The target is an ABM domain-containing protein.

Target sequence: MNHAIRVVAILQAKPGKAAELEAVLKAAVVPSRQEACCHEYTLHVDRENPGRFVFIETWSDMDAIERHRVTQHYGIMGAAAADLVQDKQVLLLNEVPGQ

Starting antibody Fv, with its heavy chain (HC) and light chain (LC) each numbered sequentially: VH: QVQLQQSGPRLVRPSQTLSLTCAISGDSVNINFRVWSWIRQSPSRGLEWLGRTVYLVKWLNDYAVSVKSRITVNPDTSRNQFTLQLNSVTPEDTALYYCARQDVFGENPKEYFDYWGQGTLVTVSS VL: QSALTQPASVSGSPGQSITISCTGTSSDVRLIVLVSWYQQHPDKAPKVLLYEVSKRASGVSSRFSGSKSGNTASLTISGLQAEDQADYHCSSTLNGGINVFGGGTKLTVL

Folding the sequences together gives this model.
């Protein structure tokens, strides 16, 4: 059983805000990757929707995610993004067993 | 080497505005994830974080709930400094005021204040 | 009232170990996830000792160590020395941007 947790965070930019949102989200990538229990933290854009950004993340456990969510780089990114985002969805995923 | 040099009046009358300045050398106020805070210290309340300004693509401010209605922290890129304005002061605002930096994007992201100003004791009295 | 509670004072003799606690006063255990500790001598600004609960800042003696259990973070000073006499403050970050400090602890070295 894999104890690592996958996170998919989907952020839809407001009209006209995609470039600014990208800049804000990209700035948080390096500080997040430097967290000790972060195994993957990558930012993507939807091939069919250039205003939809997706973080694909892998963390050791829920404690790692809780630590990430109280960091200043997470909070500052969230504050900077707040008026740029139309919609946000965050999925914490368990791998389906037996694959 | 980063240095924070504070200036401002040390005596303020009740109901007036307390204004302090923190001049920065060895760093720039407008670098992403450089967090610039005001913190005060009194015998009765210990250290108290008041608020901050931080640049991430744009300027962002956050303030402690206890002072949120009275406080403004402003960056000044042209003078490489940031200021505290605390309106409508009372004797309970008497404290030693510090400015301080956090570098949450450095070589190792850190959740602590690594550089502090020298402190300014501000007395609020009639 | 601070969201982080510390004892007002602790004391110890040279060579002993002492522990200073920092307890969150909220049921939200996130208050003590990323805790830092500062040492402050009289008439000086605070100086960071530990961050992220247990990591030592550059140049800080291994006599200073940190831990947490439940809703309490702890600073331990081993091999207590006279120059350790100072005020000690814990701090944490709430909701990724709001900073809080404990009430502070005066350490007396007898």
């Amino acid at each position: 059983m894999n104890h690592a947790i996958r996170v998919v965070a989907i952020l839809q930019a407001k009209p006209g805000k995609a470039a600014e949102l990208e800049a804000v989200l990209k700035a948080a990538v390096v500080p997040s990757r430097q967290e000790a229990c972060c195994h993957e933290y990558t930012l993507h854009v939807d091939r069919e929707n250039p205003g939809r950004f997706v973080f694909i993340e892998t963390w050791s456990d829920m404690d790692a995610i809780e630590r990430h969510r109280v960091t200043q780089h997470y909070g500052i990114m969230g504050a900077a993004a707040a008026d740029l985002v139309q919609d946000k969805q965050v999925l914490l995923l368990n791998e389906v067993p037996g694959q | 080497q980063v240095q924070l040099q504070q200036s401002g009046p040390r005596l303020v009358r009740p109901s007036q505005t307390l204004s302090l300045t923190c001049a920065i050398s060895g760093d720039s106020v407008n670098i992403n994830f450089r967090v610039w805070s005001w913190i005060r210290q009194s015998p009765s309340r210990g250290l108290e974080w008041l608020g901050r300004t931080v640049y991430l693509v744009k300027w962002l401010n956050d303030y402690a709930v206890s002072v949120k209605s009275r406080i403004t922290v402003n960056p000044d890129t042209s003078r490489n400094q940031f200021t505290l304005q605390l309106n409508s002061v009372t004797p309970e605002d008497t404290a030693l005021y510090y400015c301080a930096r956090q570098d949450v994007f450095g070589e190792n992201p850190k959740e602590y204040f690594d550089y502090w100003g020298q402190g300014t004791l501000v007395t609020v009295s009639s | 009232q601070s969201a982080l509670t510390q004892p007002a004072s602790v004391s110890g003799s040279p060579g002993q170990s002492i522990t200073i606690s920092c307890t969150g006063t909220s049921s939200d255990v996130r208050l003590i996830v990323l805790v830092s500790w500062y040492q402050q001598h009289p008439d000086k600004a605070p100086k960071v000792l530990l961050y992220e609960v247990s990591k030592r800042a550059s140049g800080v003696s291994s006599r200073f160590s940190g831990s947490k259990s439940g809703n309490t973070a702890s600073l331990t000073i081993s091999g207590l020395q006279a120059e350790d006499q100072a005020d000690y403050h814990c701090s944490s970050t709430l909701n990724g941007g709001i900073n809080v400090f404990g009430g502070g602890t005066k350490l007396t070295v007898l």

Every structure and binding outcome here is a prediction, with no laboratory measurement behind it.

What does HC G106I do in CDR-H3? Predicted binding stays about the same. HC Gly106 only grazes target Gln34, whereas isoleucine rests against target Val30. The added nonpolar contact brings no evident benefit, so the starting sequence remains the working design.

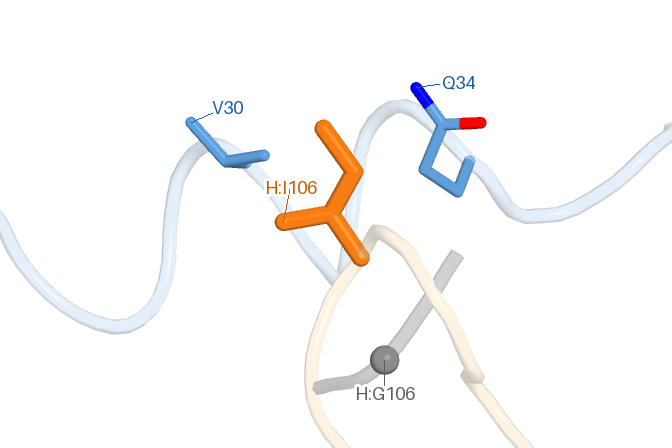
HC G106I near target Val30 and Gln34, with the old binder laid onto the new pose, the old residue gray, the new side chain orange and target residues blue. These views use one predicted model apiece and draw its polar contacts as dashes; the text counts only contacts that most of the models share.

How does HC E107D + LC V33L fare? This mutant is more likely to bind, by the model, and becomes the working design. In CDR-H3, HC residue 107 loses its backbone hydrogen bond to target Gln34. In CDR-L1, leucine keeps valine's contacts with target Arg67 and Val70 and also reaches Glu66. Covering more of that helix may help, but neither mutation is tested alone.

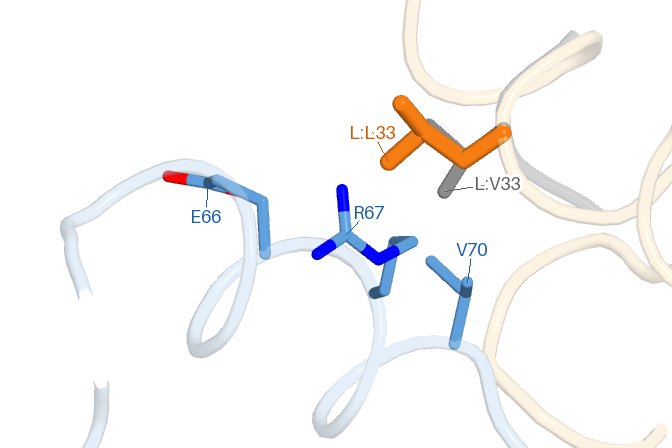
LC V33L beside target Glu66, Arg67 and Val70.

What happens with LC G97L in CDR-L3? Predicted binding is stronger, and the mutation is carried forward. Glycine hardly meets target Gln72, while leucine lies against target Gly75 and Ile76. Target Gln72 also trades a hydrogen bond with HC Gln102 for one with the backbone of HC Glu111. A glycine leaves a helix surface exposed, and covering that spot with a nonpolar side chain plausibly explains the gain.

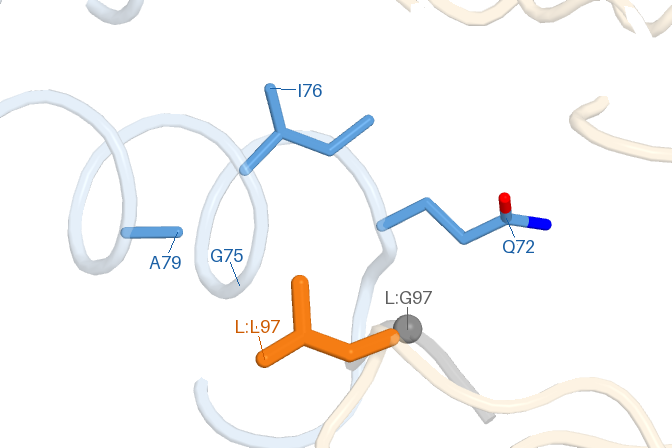
LC G97L with target Gln72, Gly75, Ile76 and Ala79.

Where does HC Q102H + LC N95Q lead? It gives weaker predicted binding, so neither mutation is kept. The CDR-H3 histidine packs against target Gln72 and hydrogen-bonds to it, where glutamine made little contact. LC residue 95 in CDR-L3 skims target Gly75 either way. LC Asn99 gains a bond to target Gln72, but HC Glu111 loses bonds to target Gln72 and His73. This rearrangement may be unfavorable, though the two mutations' effects cannot be separated.

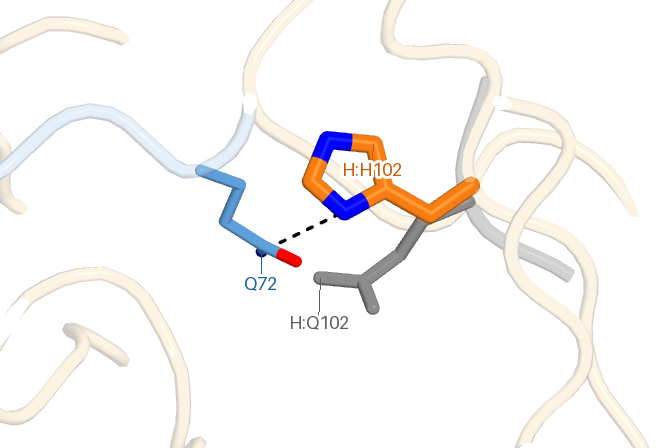
HC Q102H next to target Gln72.

Does HC F105V in CDR-H3 make a difference? By the model, hardly any, and the working design stands. Phenylalanine covers target Val30 and Pro31, while the smaller valine reaches only Pro31. HC Glu111 also loses hydrogen bonds to target Gln72 and His73. Those bonds and the aromatic ring appear to offer little net benefit.

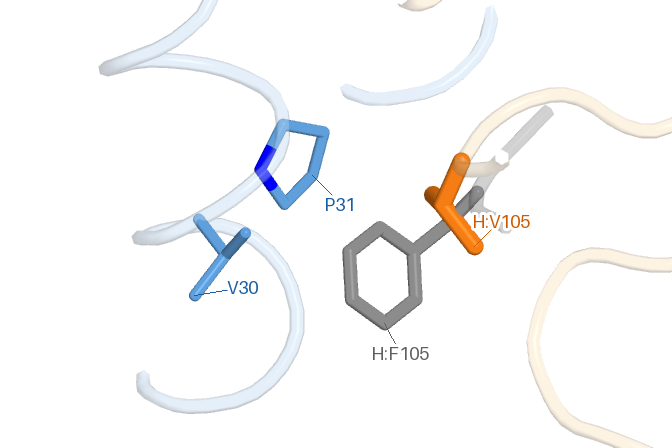
HC F105V opposite target Val30 and Pro31.

What about HC K58R in CDR-H2? The mutant is predicted to bind about as well, and lysine stays. HC Lys58 forms salt bridges with target Glu20 and Asp83, lies against Ala80 and hydrogen-bonds to its backbone. Arginine retains only the bridge to target Glu20, which HC Val57 now also touches. Keeping a positive charge by this acidic patch may be enough.

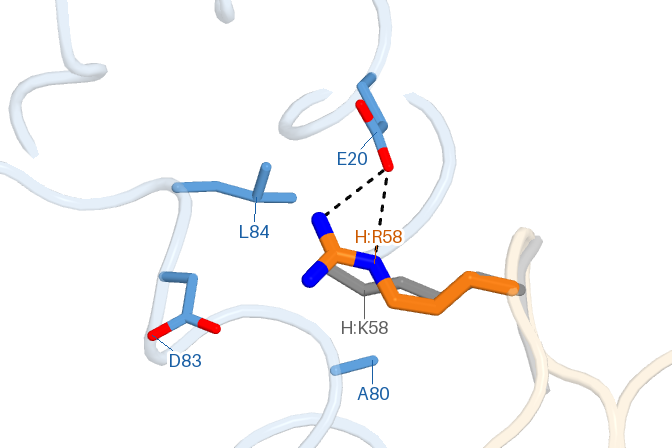
HC K58R among target Glu20, Ala80, Asp83 and Leu84.

How does LC N99D in CDR-L3 compare? Predicted binding is essentially level, so it is not adopted. Both asparagine and the negatively charged aspartate only brush target Gln72. The HC Glu111 backbone loses its bond to that residue, and LC Thr93 loses contacts with target Val70 and Gln72. The contacts do not explain why these losses cost so little.

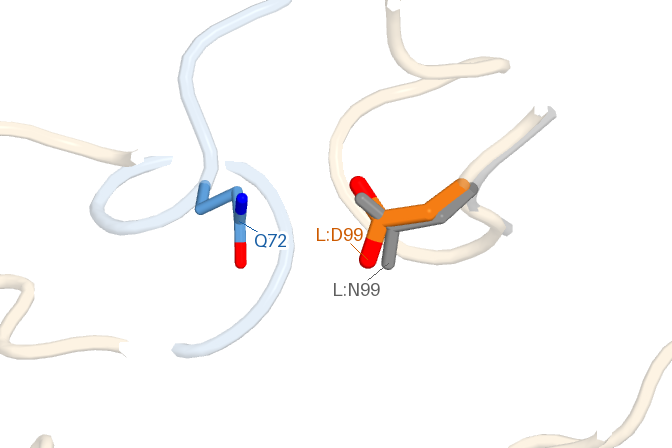
LC N99D near target Gln72.

What follows from LC L97F in CDR-L3? The model makes this mutant less likely to bind, and leucine is retained. Leucine touches target Gly75 and Ile76, but phenylalanine meets only Gly75. HC Arg52 gains contacts with target Gln72 and Ile76, while HC Glu111 changes how it bonds to target Gln72 and loses its bonds to His73. The flat, rigid ring probably fits this helix less well than a branched aliphatic chain.

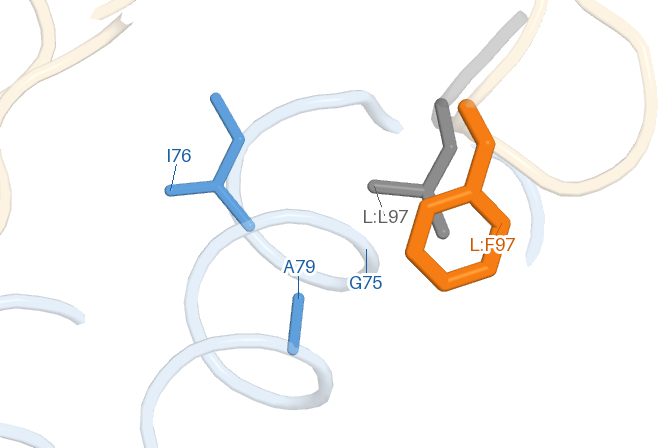
LC L97F alongside target Gly75, Ile76 and Ala79.

What is the effect of LC L34K in CDR-L1? Predicted binding weakens, and the mutation is dropped. Leucine sits against target Arg67, Val70 and Thr71, and lysine loses the Arg67 contact. Elsewhere, HC Leu60, Val104 and Phe105 come away from target Ala79, His73 and Val30, respectively. A likely reason is that a positive charge is poorly suited to a site beside an arginine and a nonpolar valine.

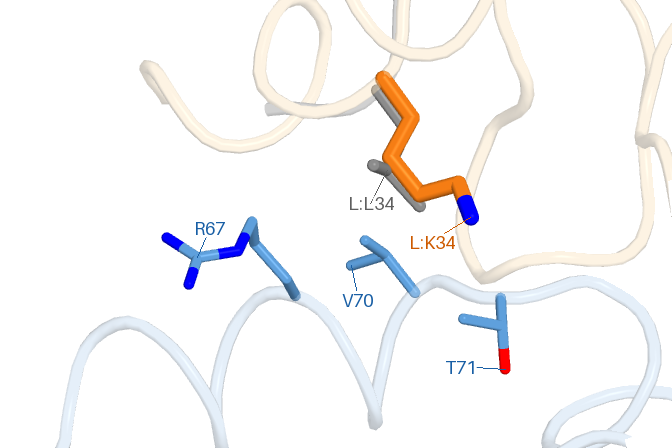
LC L34K with target Arg67, Val70 and Thr71.

Does HC L60I in CDR-H2 shift the prediction? Not appreciably, so leucine remains. It spans target Ala79 and Ala80, whereas isoleucine, which branches closer to the backbone, contacts only Ala80. These small nonpolar residues seem to tolerate either shape.

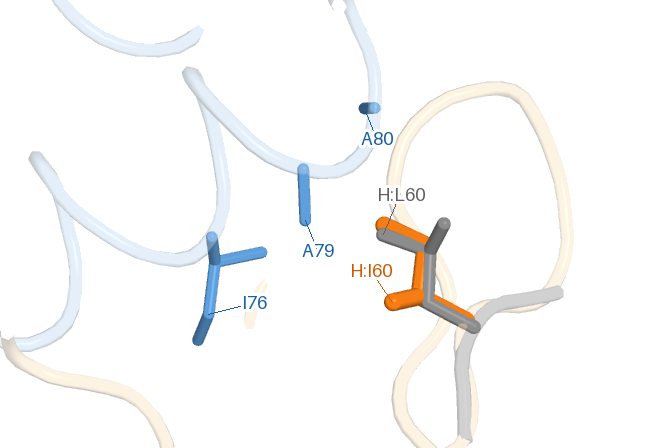
HC L60I near target Ile76, Ala79 and Ala80.

What comes of HC E111A in CDR-H3? The mutant is about as likely to bind, by the model, and the working design is unchanged. Glutamate packs against target Gln72 and hydrogen-bonds with both Gln72 and His73, while alanine scarcely reaches Gln72. Those bonds may do little more than repay the cost of taking a charged group out of water.

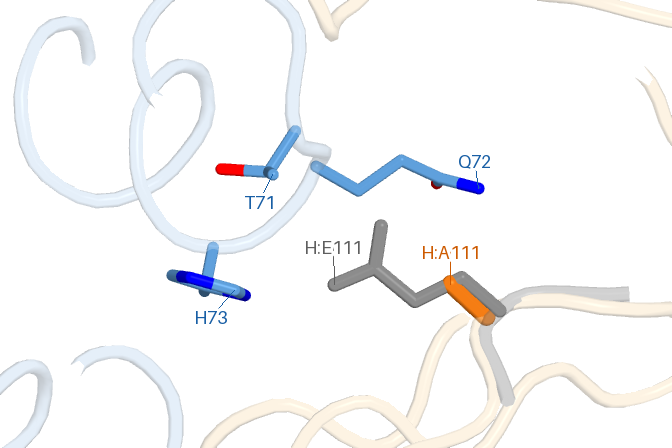
HC E111A beside target Thr71, Gln72 and His73.

How does HC F105G in CDR-H3 turn out? Predicted binding is stronger, making this the working design. Phenylalanine's packing against target Val30 and Pro31 gives way to a faint touch on Pro31. HC Val104 also loses contact with target His73, and the HC Glu111 backbone loses its bond to target Gln72. The contacts do not account for the gain. Since valine here was neutral, glycine may relieve crowding or permit a loop shape that both larger residues resist.

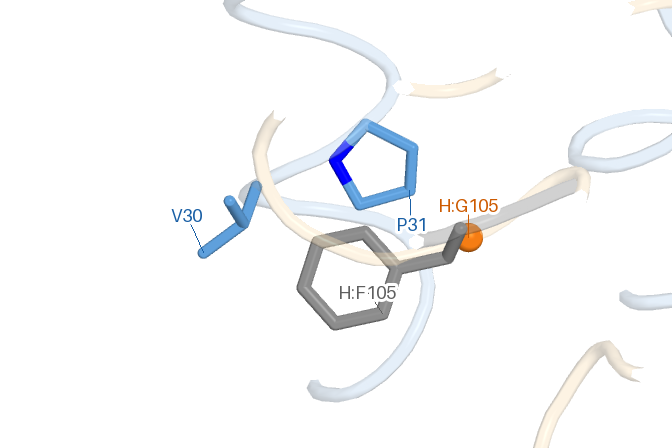
HC F105G opposite target Val30 and Pro31.

What does HC V57Y change in CDR-H2? Predicted binding is much the same, and valine is kept. Both side chains lie against target Ala23 and Val24, so the larger ring finds no new partner. HC Gln102 gains a bond to target Gln72, and HC Val104 and Pro109 gain contacts with target His73, without apparent benefit.

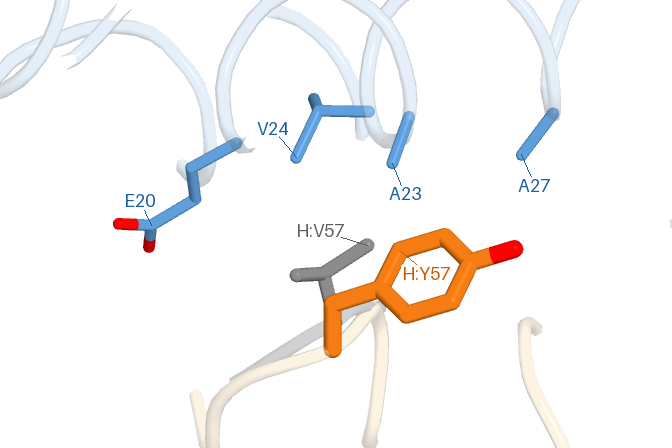
HC V57Y with target Glu20, Ala23, Val24 and Ala27.

How does the model respond to HC V104Y in CDR-H3? It finds the mutant less likely to bind, so valine stays. Tyrosine preserves valine's packing against target Gln72 and adds a hydrogen bond to it, and LC Asn99 gains one too. These contacts leave the decline unexplained, though accommodating a bulky ring may cost more than the bonds return.

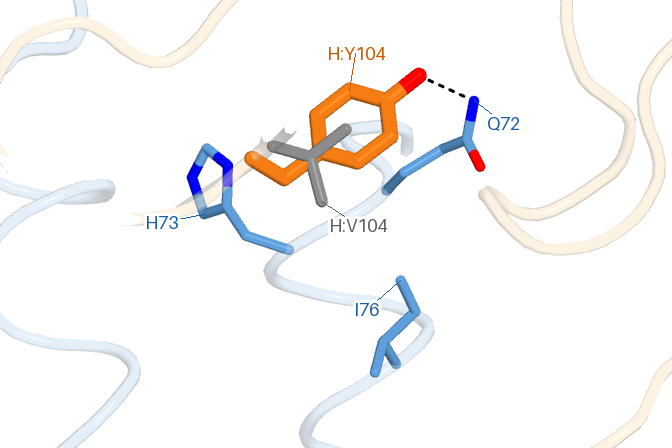
HC V104Y among target Gln72, His73 and Ile76.

What happens with HC P109I in CDR-H3? Predicted binding holds steady, and proline is retained. Either residue rests against target Pro31 and Gln34, although the mutant loses the contact between HC Glu111 and target Thr71. A compact nonpolar surface seems sufficient here, even without proline's rigid ring.

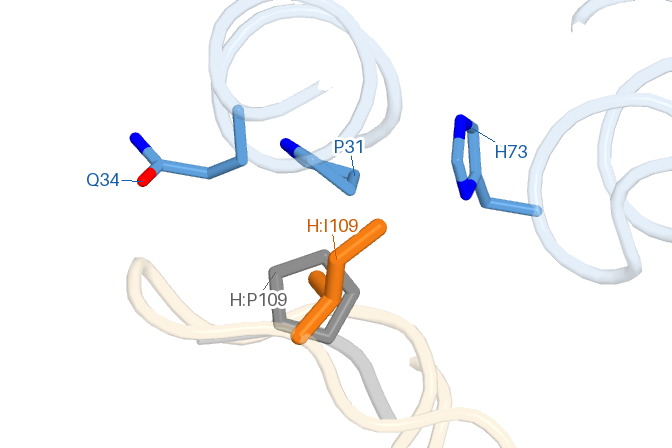
HC P109I near target Pro31, Gln34 and His73.

The best design overall carries HC F105G + HC E107D + LC V33L + LC G97L. By the model, it is far more likely to bind than the starting antibody, and its interface is predicted with confidence.

Final sequence: VH: QVQLQQSGPRLVRPSQTLSLTCAISGDSVNINFRVWSWIRQSPSRGLEWLGRTVYLVKWLNDYAVSVKSRITVNPDTSRNQFTLQLNSVTPEDTALYYCARQDVGGDNPKEYFDYWGQGTLVTVSS VL: QSALTQPASVSGSPGQSITISCTGTSSDVRLILLVSWYQQHPDKAPKVLLYEVSKRASGVSSRFSGSKSGNTASLTISGLQAEDQADYHCSSTLNGLINVFGGGTKLTVL

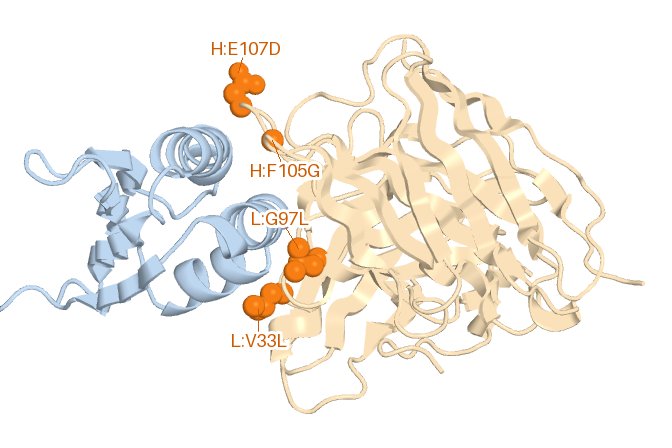
The whole final complex, with the target pale blue, the binder pale orange and side chains that differ from the start as orange spheres.

Against this target, the predictions favor medium-sized aliphatic side chains laid along its helices. Leucine suits LC 97, over target Gly75 and Ile76, and LC 34, over target Val70 and Thr71. LC Leu33 extends that coverage to target Glu66 and Arg67, though its support comes only from a paired mutation. In CDR-H3, glycine is preferred at HC 105 and valine over tyrosine at HC 104.

HC Phe33, Val54 and Leu56 form a nonpolar cluster around target Ile76, but are never varied. HC 57, 60 and 109 tolerate the other largely nonpolar residues tried, and HC 58 accepts lysine or arginine beside target Glu20.

The predictions argue against aromatic bulk at LC 97 or HC 104 and against a positive charge at LC 34. They also give little reason to pursue hydrogen bonds around target Gln72: mutants that add them from HC 102 or 104 have weaker predicted binding, while removing those of HC Glu111 changes little.